The surface this nanobody covers on the plasmid stabilization protein ParE, from an unclassified Parabacteroides, is a patch of beta strands rich in aromatic and aliphatic side chains, bordered by loops that carry acidic and basic ones. All structures and binding effects described here are computed rather than measured, and they may be mistaken.

Target sequence: MARRIVWTQNANLTLKDTLLYFRKRNGNNKYSRQLYDKFNEILLLVAQSPTIGGQTEIDNVRYIIPHPDYMIFYQYDTRKITVLTLWDCRQDPNRLKTKNS

Starting nanobody: QVQLQESGGGLVQPGGSLRLSCAASGLTSIILSAGWFRQAPGKEREFVAMINRFTGRTDYADSVKGRFTISRDNGKNTVYLQMDSLKPEDTAVYYCAALVISRRDLVPGRGYNSWGQGTQVTVSS

Folding the sequences together gives this model.
Amino acid sequence: MARRIVWTQNANLTLKDTLLYFRKRNGNNKYSRQLYDKFNEILLLVAQSPTIGGQTEIDNVRYIIPHPDYMIFYQYDTRKITVLTLWDCRQDPNRLKTKNS
Amino acid sequence: QVQLQESGGGLVQPGGSLRLSCAASGLTSIILSAGWFRQAPGKEREFVAMINRFTGRTDYADSVKGRFTISRDNGKNTVYLQMDSLKPEDTAVYYCAALVISRRDLVPGRGYNSWGQGTQVTVSS
């Protein structure tokens, strides 16, 4: 039996913001739906076999790259996959710099 | 806590080269990406280059594209900045920085949230 997939509040918020950005940019939901479906498709594979993701410095925390521009970090146990964060690899370094003070 | 240590700075002539290194230690957090910033006297700290530790994706400031190359050695937890064709305008303190996901809350920082102490690069004729 496959593990349940649970999204943390932070990861859910990031997902929502990501999908909203593309809806606004594109004026429709087509790409946002495709992107969400791609994330879910890969997470279903992870739920069956959580060690298919790459290792991190934290035991039982792994990552996948469901799309060239996104990473998903997740934690797992015998019962569930917890999506910890969705990371946009294209984030503006200048905006990231301004948060450092 | 992630600790970052830069090395490789120094004095070099215009047109010369330097290679900066940034070694990470104390890895109780996940380093998502790492990069270099620089700060010249009287100026704001500015972005130079970054690399995603897992995908290898890079990005560069326009002022250094084609001259600087960022790379990684994940086995040594080290990031490098190869600086070629150096100009006097590149004179600055260069800081290594990392964007980490904290083990405590497992949420990525909103900006680069781990910094080295800096290494001086001086390009002088």

Residues are numbered sequentially along each chain, without an antibody numbering scheme, and every substitution is in the binder. At the start, the binder's CDR1 and CDR3 lie over target F73 and W87, while CDR2 covers target Y63 and M71 and forms salt bridges with target E57 and D69. Each design is built from the current lead and compared with it, beginning with this starting nanobody.

The first design combines L32N in CDR1 with G109W in CDR3, and it scores below the starting nanobody. Binder L32 rests against target F73 and W87, whereas binder G109 has no consistent partner. The variant cannot be placed reliably, so its contacts are unknown. A polar amide is probably a poor match for those aromatic rings, though replacing glycine with tryptophan could also strain the loop.

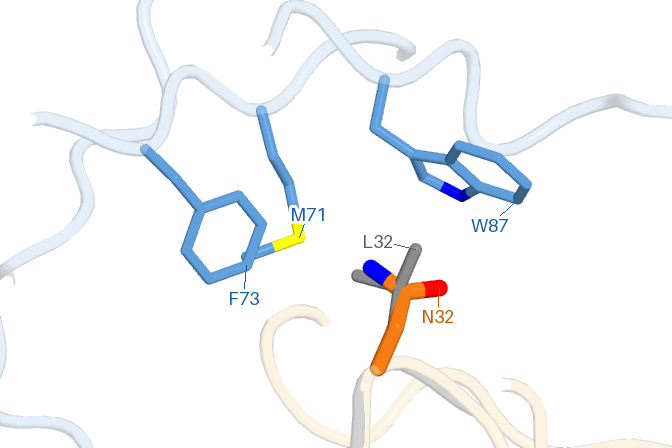
L32N near target M71, F73 and W87, with the variant laid onto the earlier pose; in the close-ups, old side chains are gray, new ones orange and target residues blue. Dashes in these pictures mark polar contacts in a single prediction; the description keeps to bonds found in a majority of the models.

S29K, F54Q and N113H together are predicted to impair binding. Binder S29 in CDR1 only grazes target E57, and binder N113 in CDR3 makes no lasting contact, but F54 in CDR2 lies against target T56, Y63, M71 and F73. No dependable pose emerges. Exchanging that ring for polar glutamine is a plausible cause, although it is not tested separately.

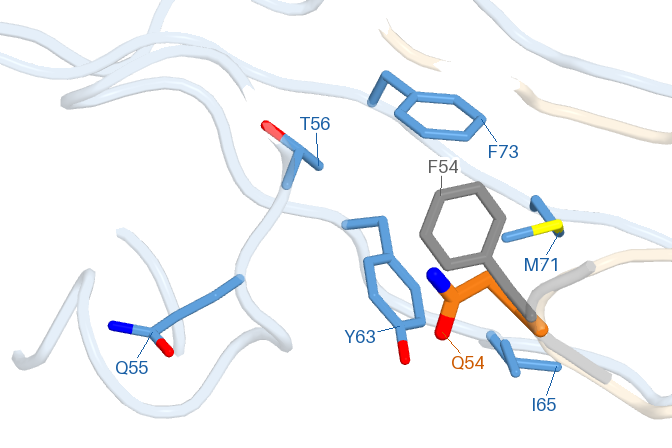
F54Q, with the variant superimposed on the earlier pose, near target Y63, I65, M71 and F73.

Two CDR3 substitutions, I101W and Y112F, are predicted to be neutral as a pair. The larger W101 keeps the contact with target F73 and also reaches target L84 and T85, but F112 no longer holds target L96. Elsewhere, binder R57 leaves target C89 and binder L106 leaves target L84. Gains and losses may cancel, and the lead is unchanged.

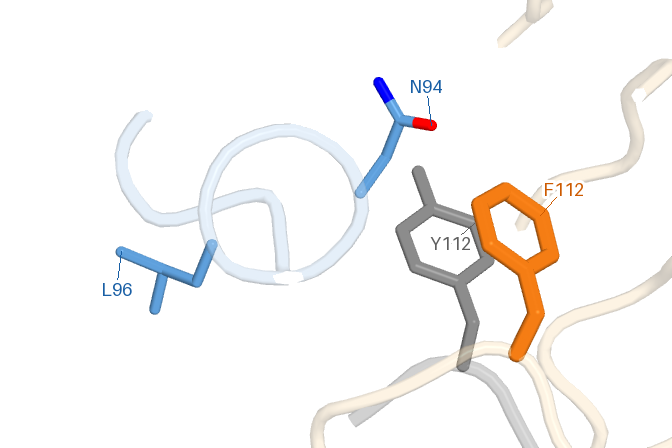
Y112F beside target N94 and L96.

The design carrying I30F, L99F and Y112D is inferior by the score. In the lead, binder I30 in CDR1 meets target T56 and I58, while L99 and Y112 in CDR3 meet target W87 and L96, respectively. The variant's placement is uncertain. The new phenylalanines may crowd their sites, and aspartate offers little to a leucine, but the effects cannot be separated.

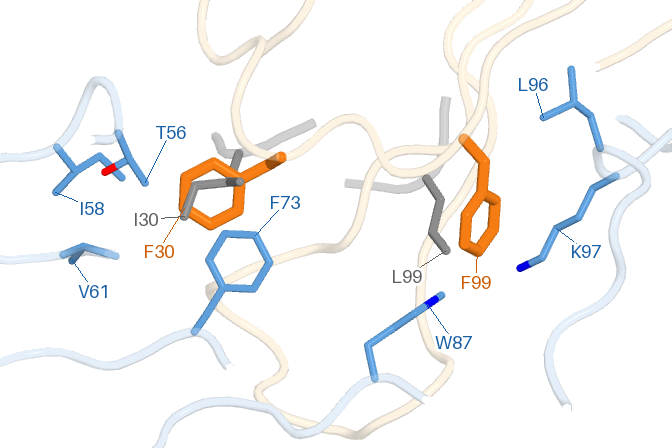
I30F and L99F among target T56, I58, F73, W87 and L96.

Within CDR1, L27F with L32G is predicted to be deleterious. Binder L27 only brushes target E57, so the more obvious loss is the side chain that binder L32 sets against target F73 and W87. Glycine would leave those rings uncovered and loosen the loop, though this remains an inference because the complex is not modelled with confidence.

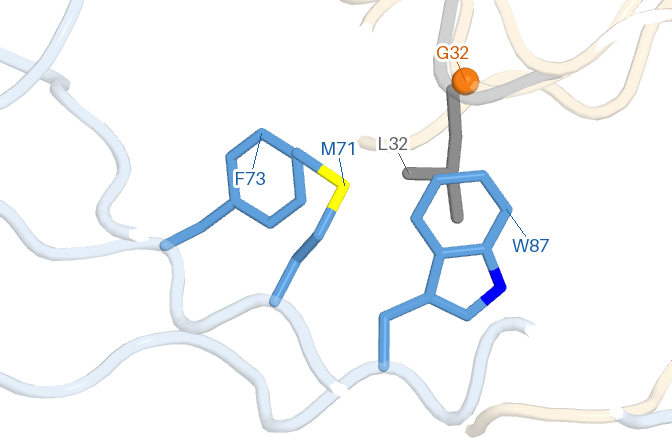
L32G next to target M71, F73 and W87.

Combining L32T in CDR1 with F54L and R57M in CDR2 gives a design that scores below the lead and has no trustworthy pose. Threonine brings a hydroxyl toward target F73 and W87, and leucine removes the ring beside target Y63 and M71. Methionine cannot form the salt bridge that binder R57 makes with target D69. Any of these could contribute.

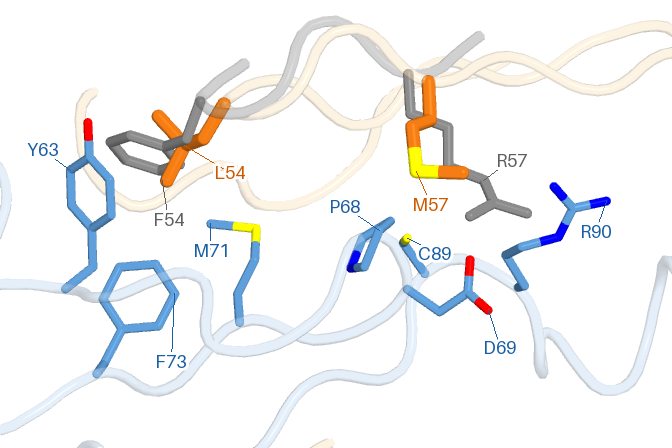
F54L and R57M with target Y63, D69, M71, C89 and R90.

L99I and S102Y, both in CDR3, are together predicted to improve binding. Binder I99 sits against target W87 just as leucine does, and neither serine nor tyrosine at binder position 102 has a steady partner. The contacts do not explain the gain, although beta-branched isoleucine might help set the loop's shape. Both substitutions are carried forward in the new lead.

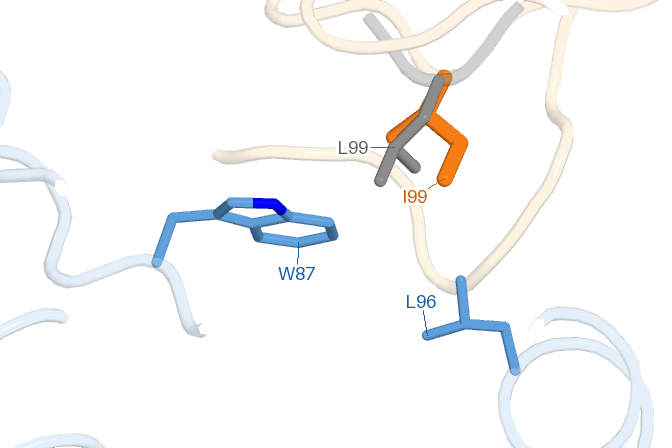
L99I alongside target W87 and L96.

With N52R in CDR2 and N113A in CDR3, the design scores far below the current lead. Binder N52 lightly touches target M71, W87 and C89, while binder N113 has no regular contact. The variant finds no reliable position on the target. One possibility is that the long, charged arginine cannot be accommodated in the lead's binding arrangement.

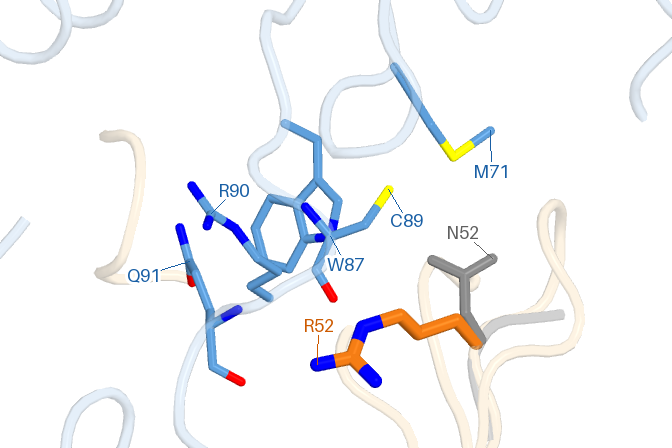
N52R, with the variant laid onto the earlier pose, near target M71, W87, C89 and R90.

L32V in CDR1, with R103L and R110T in CDR3, is predicted to impair binding. Binder V32 retains target F73 and W87, L103 retains target I58, and T110 stays at the fringe near target L96 and N100. Binder I30 gains target F73, while binder L106 loses target L84. These modest changes leave the cause unclear, though removing the arginines may matter for a target with acidic loops.

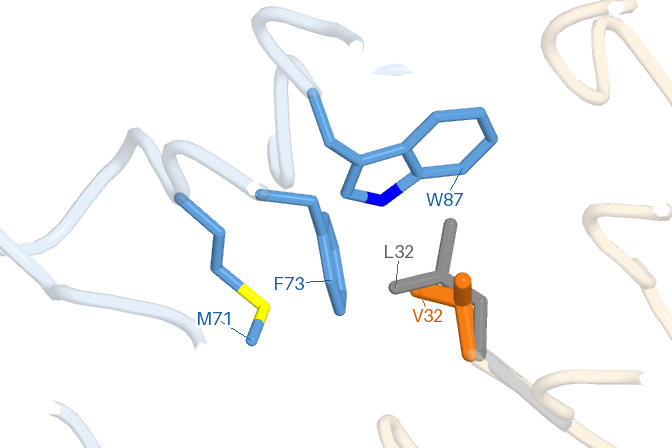
L32V facing target M71, F73 and W87.

The next design joins N52R and N113A with P108T in CDR3, and it is far superior by the score. The pose shifts. Binder R52 now forms a salt bridge with target D69, hydrogen bonds to the backbone of target P68 and leans on target C89. Binder A113 contacts target P93 and makes a backbone-to-backbone hydrogen bond with target K97, while binder F37 and A97 also reach target P93. Binder T108 gives up proline's contacts with target T85 and W87 and only skims target N10. Binder F54 and I101 lose target F73, which binder I30 picks up, and binder R57 leaves target R90.

The same design without P108T scores far below the same lead, so that substitution makes the difference in this combination. Removing the rigid proline may let CDR3 rearrange and the arginine reach its acidic partner, but P108T is never tested alone. All three substitutions pass into the new lead.

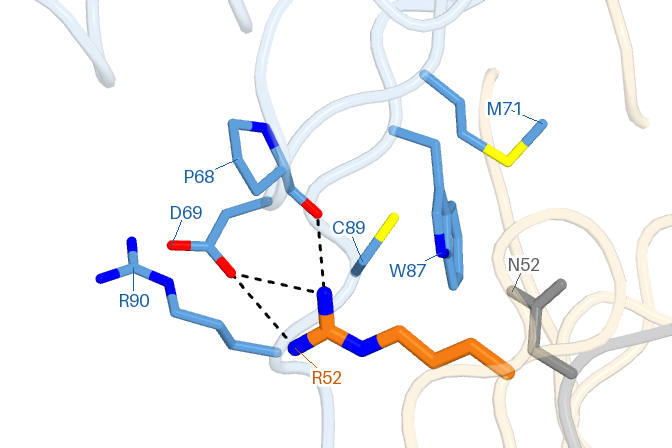
N52R with target P68, D69, M71, W87, C89 and R90.

F54V in CDR2 plus D105W in CDR3 is predicted to be strongly deleterious. Binder V54 still meets target Y63 and M71 and adds I65, but has less surface to offer than phenylalanine. In the lead's shifted pose, binder D105 forms a salt bridge with target K99, which tryptophan replaces with simple packing. Binder L106 also loses target I58, and binder Y112 loses target T98. Both the missing ring and the missing charge are plausible costs.

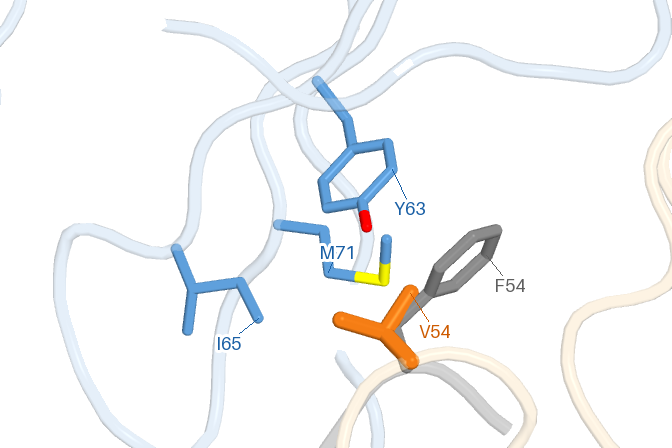
F54V against target Y63, I65 and M71.

Pairing L32V in CDR1 with I101L in CDR3 yields a design that scores above the current lead. Binder V32 preserves the contacts with target F73 and W87. Binder I101 reaches only W87 of that pair, whereas L101 reaches both, suggesting that leucine's branching better suits the shifted pose. The individual contributions are unresolved, and both substitutions are kept in the new lead.

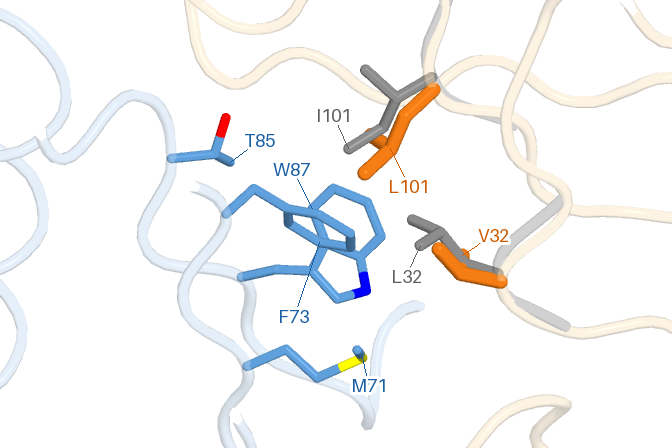
I101L and L32V near target M71, F73, T85 and W87.

F54P in CDR2, with I99L and A113G in CDR3, is predicted to impair binding greatly. The pose moves again. Binder P54 loses target Y63, binder L99 loses target Q91 and P93, and binder G113 lacks both the P93 contact and the backbone bond to target K97. Binder R52 abandons target D69 and P68 for the backbone of C89. New contacts, including binder R53 with target M71, apparently cannot compensate. Proline and glycine both alter backbone preferences, which may explain why the disruption spreads.

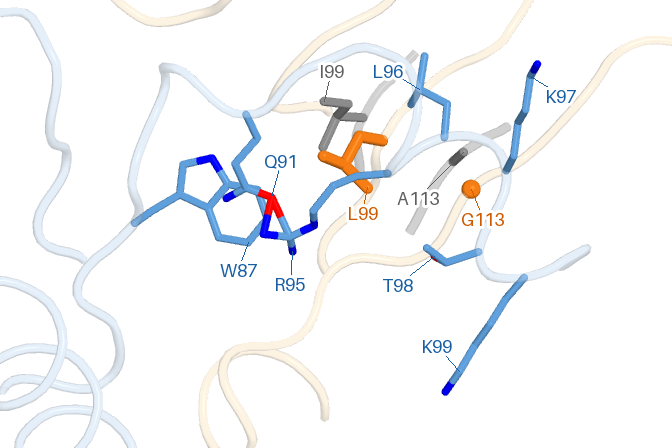
I99L and A113G with target W87, Q91, R95, L96 and K97.

A design with F54Y in CDR2 and R103L in CDR3 is inferior by the score. Binder Y54 keeps its ring against target Y63 and M71 and adds a hydrogen bond to target E57. Binder L103 touches target I58, as arginine does. The contacts show no loss, but target I58 lies between acidic E57 and D59, where a positive charge may help without a direct salt bridge.

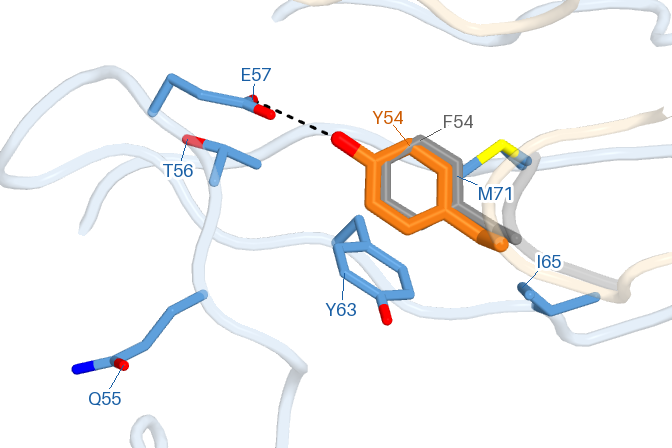
F54Y near target E57, Y63, I65 and M71.

When F54Y is instead paired with S33T in CDR1, the change is predicted to be neutral, and the lead stays. Binder Y54 makes the same hydrogen bond to target E57, and binder T33 gains only a glancing contact with target C89. The extra bond may merely repay the cost of taking the hydroxyl out of water. This result makes R103L the likelier liability in the previous design, unless S33T masks a penalty.

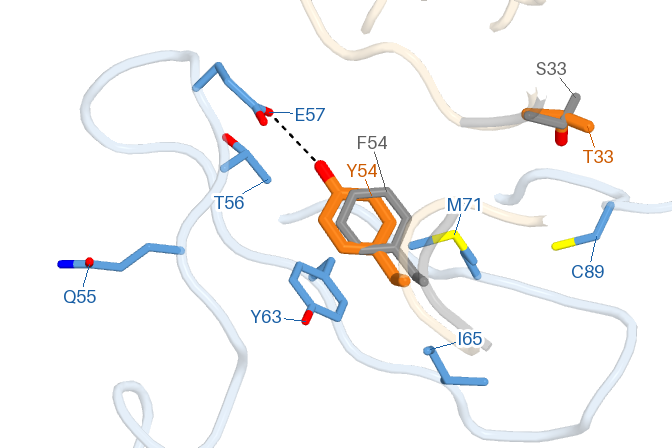
F54Y and S33T with target E57, Y63, M71 and C89.

F54Y and R103L, accompanied by V107L in CDR3, score below the current lead. Binder Y54 again bonds to target E57, and binder L103 stays against target I58. Binder position 107 hydrogen bonds to target N10 through its backbone, so valine and leucine make the same interaction. The larger side chain finds no new partner and does not rescue the pair.

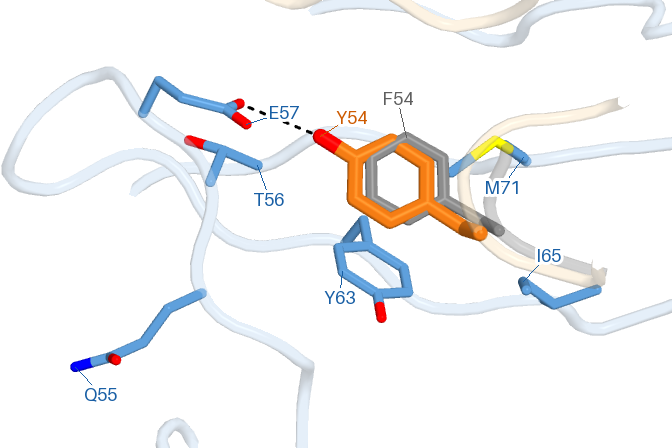
F54Y beside target T56, E57, Y63 and M71.

The combination of F54L and R57K in CDR2 with S114E in CDR3 is predicted to be deleterious. Binder L54 retains target Y63 and M71, but K57 loses arginine's salt bridge with target D69, perhaps because lysine is shorter and lacks the broad guanidinium group. Binder E114 gains a hydrogen bond to the backbone of target K99, while binder F37 loses target N94. Keeping a charge evidently does not guarantee keeping its salt bridge.

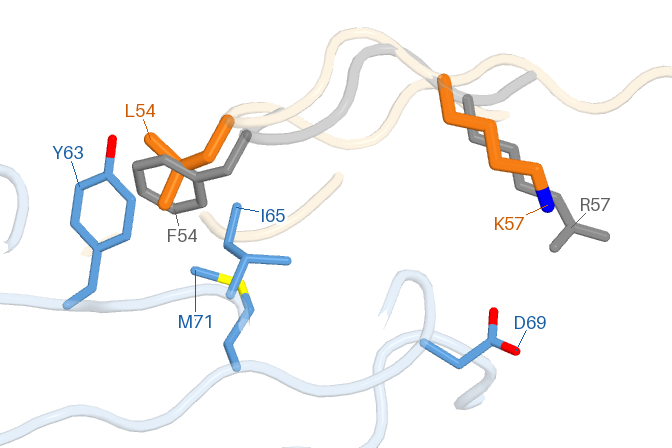
F54L and R57K near target Y63, I65, D69 and M71.

The best design overall is therefore the lead completed by L32V and I101L, which also carries N52R, L99I, S102Y, P108T and N113A. It scores far above the starting nanobody, and its interface is predicted with confidence.

Final nanobody: QVQLQESGGGLVQPGGSLRLSCAASGLTSIIVSAGWFRQAPGKEREFVAMIRRFTGRTDYADSVKGRFTISRDNGKNTVYLQMDSLKPEDTAVYYCAAIVLYRRDLVTGRGYASWGQGTQVTVSS

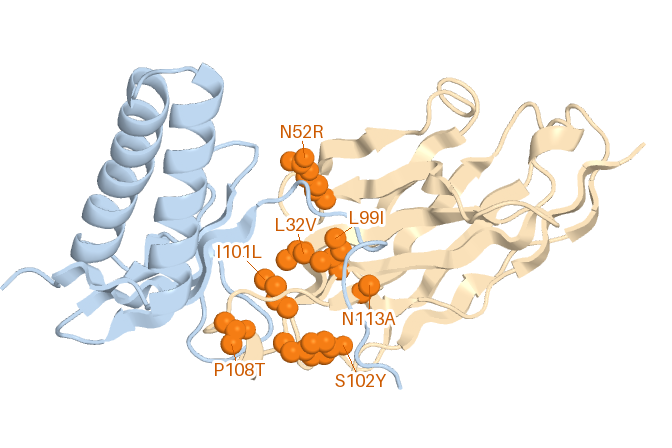
The final complex, with the target in pale blue, the binder in pale orange and side chains that differ from the start as orange spheres.

For this target, the predictions favor aliphatic side chains over the aromatic pair F73 and W87, supplied by binder I30, V32, I99 and L101, with binder L106 covering target V61 and L84. They favor an aromatic ring at binder position 54, against target Y63 and M71, where tyrosine shows no advantage over phenylalanine. Around this core, they favor complementary charges: binder R52 and R57 at target D69, binder R53 at target E57, binder D105 at target K99, and probably binder R103 near the acidic loop.

The preferred pose also holds the target's C-terminal loop, with binder F37, I99, A113 and W115 around target P93 and a backbone bond from binder A113 to target K97. Binder R52 and A113 are favored only together with T108 in place of proline. The changes to avoid, with the caution that each is seen only in combination, are polar residues or glycine at binder position 32, nonaromatic residues at 54, glycine at 113, and replacement of R57, R103 or D105.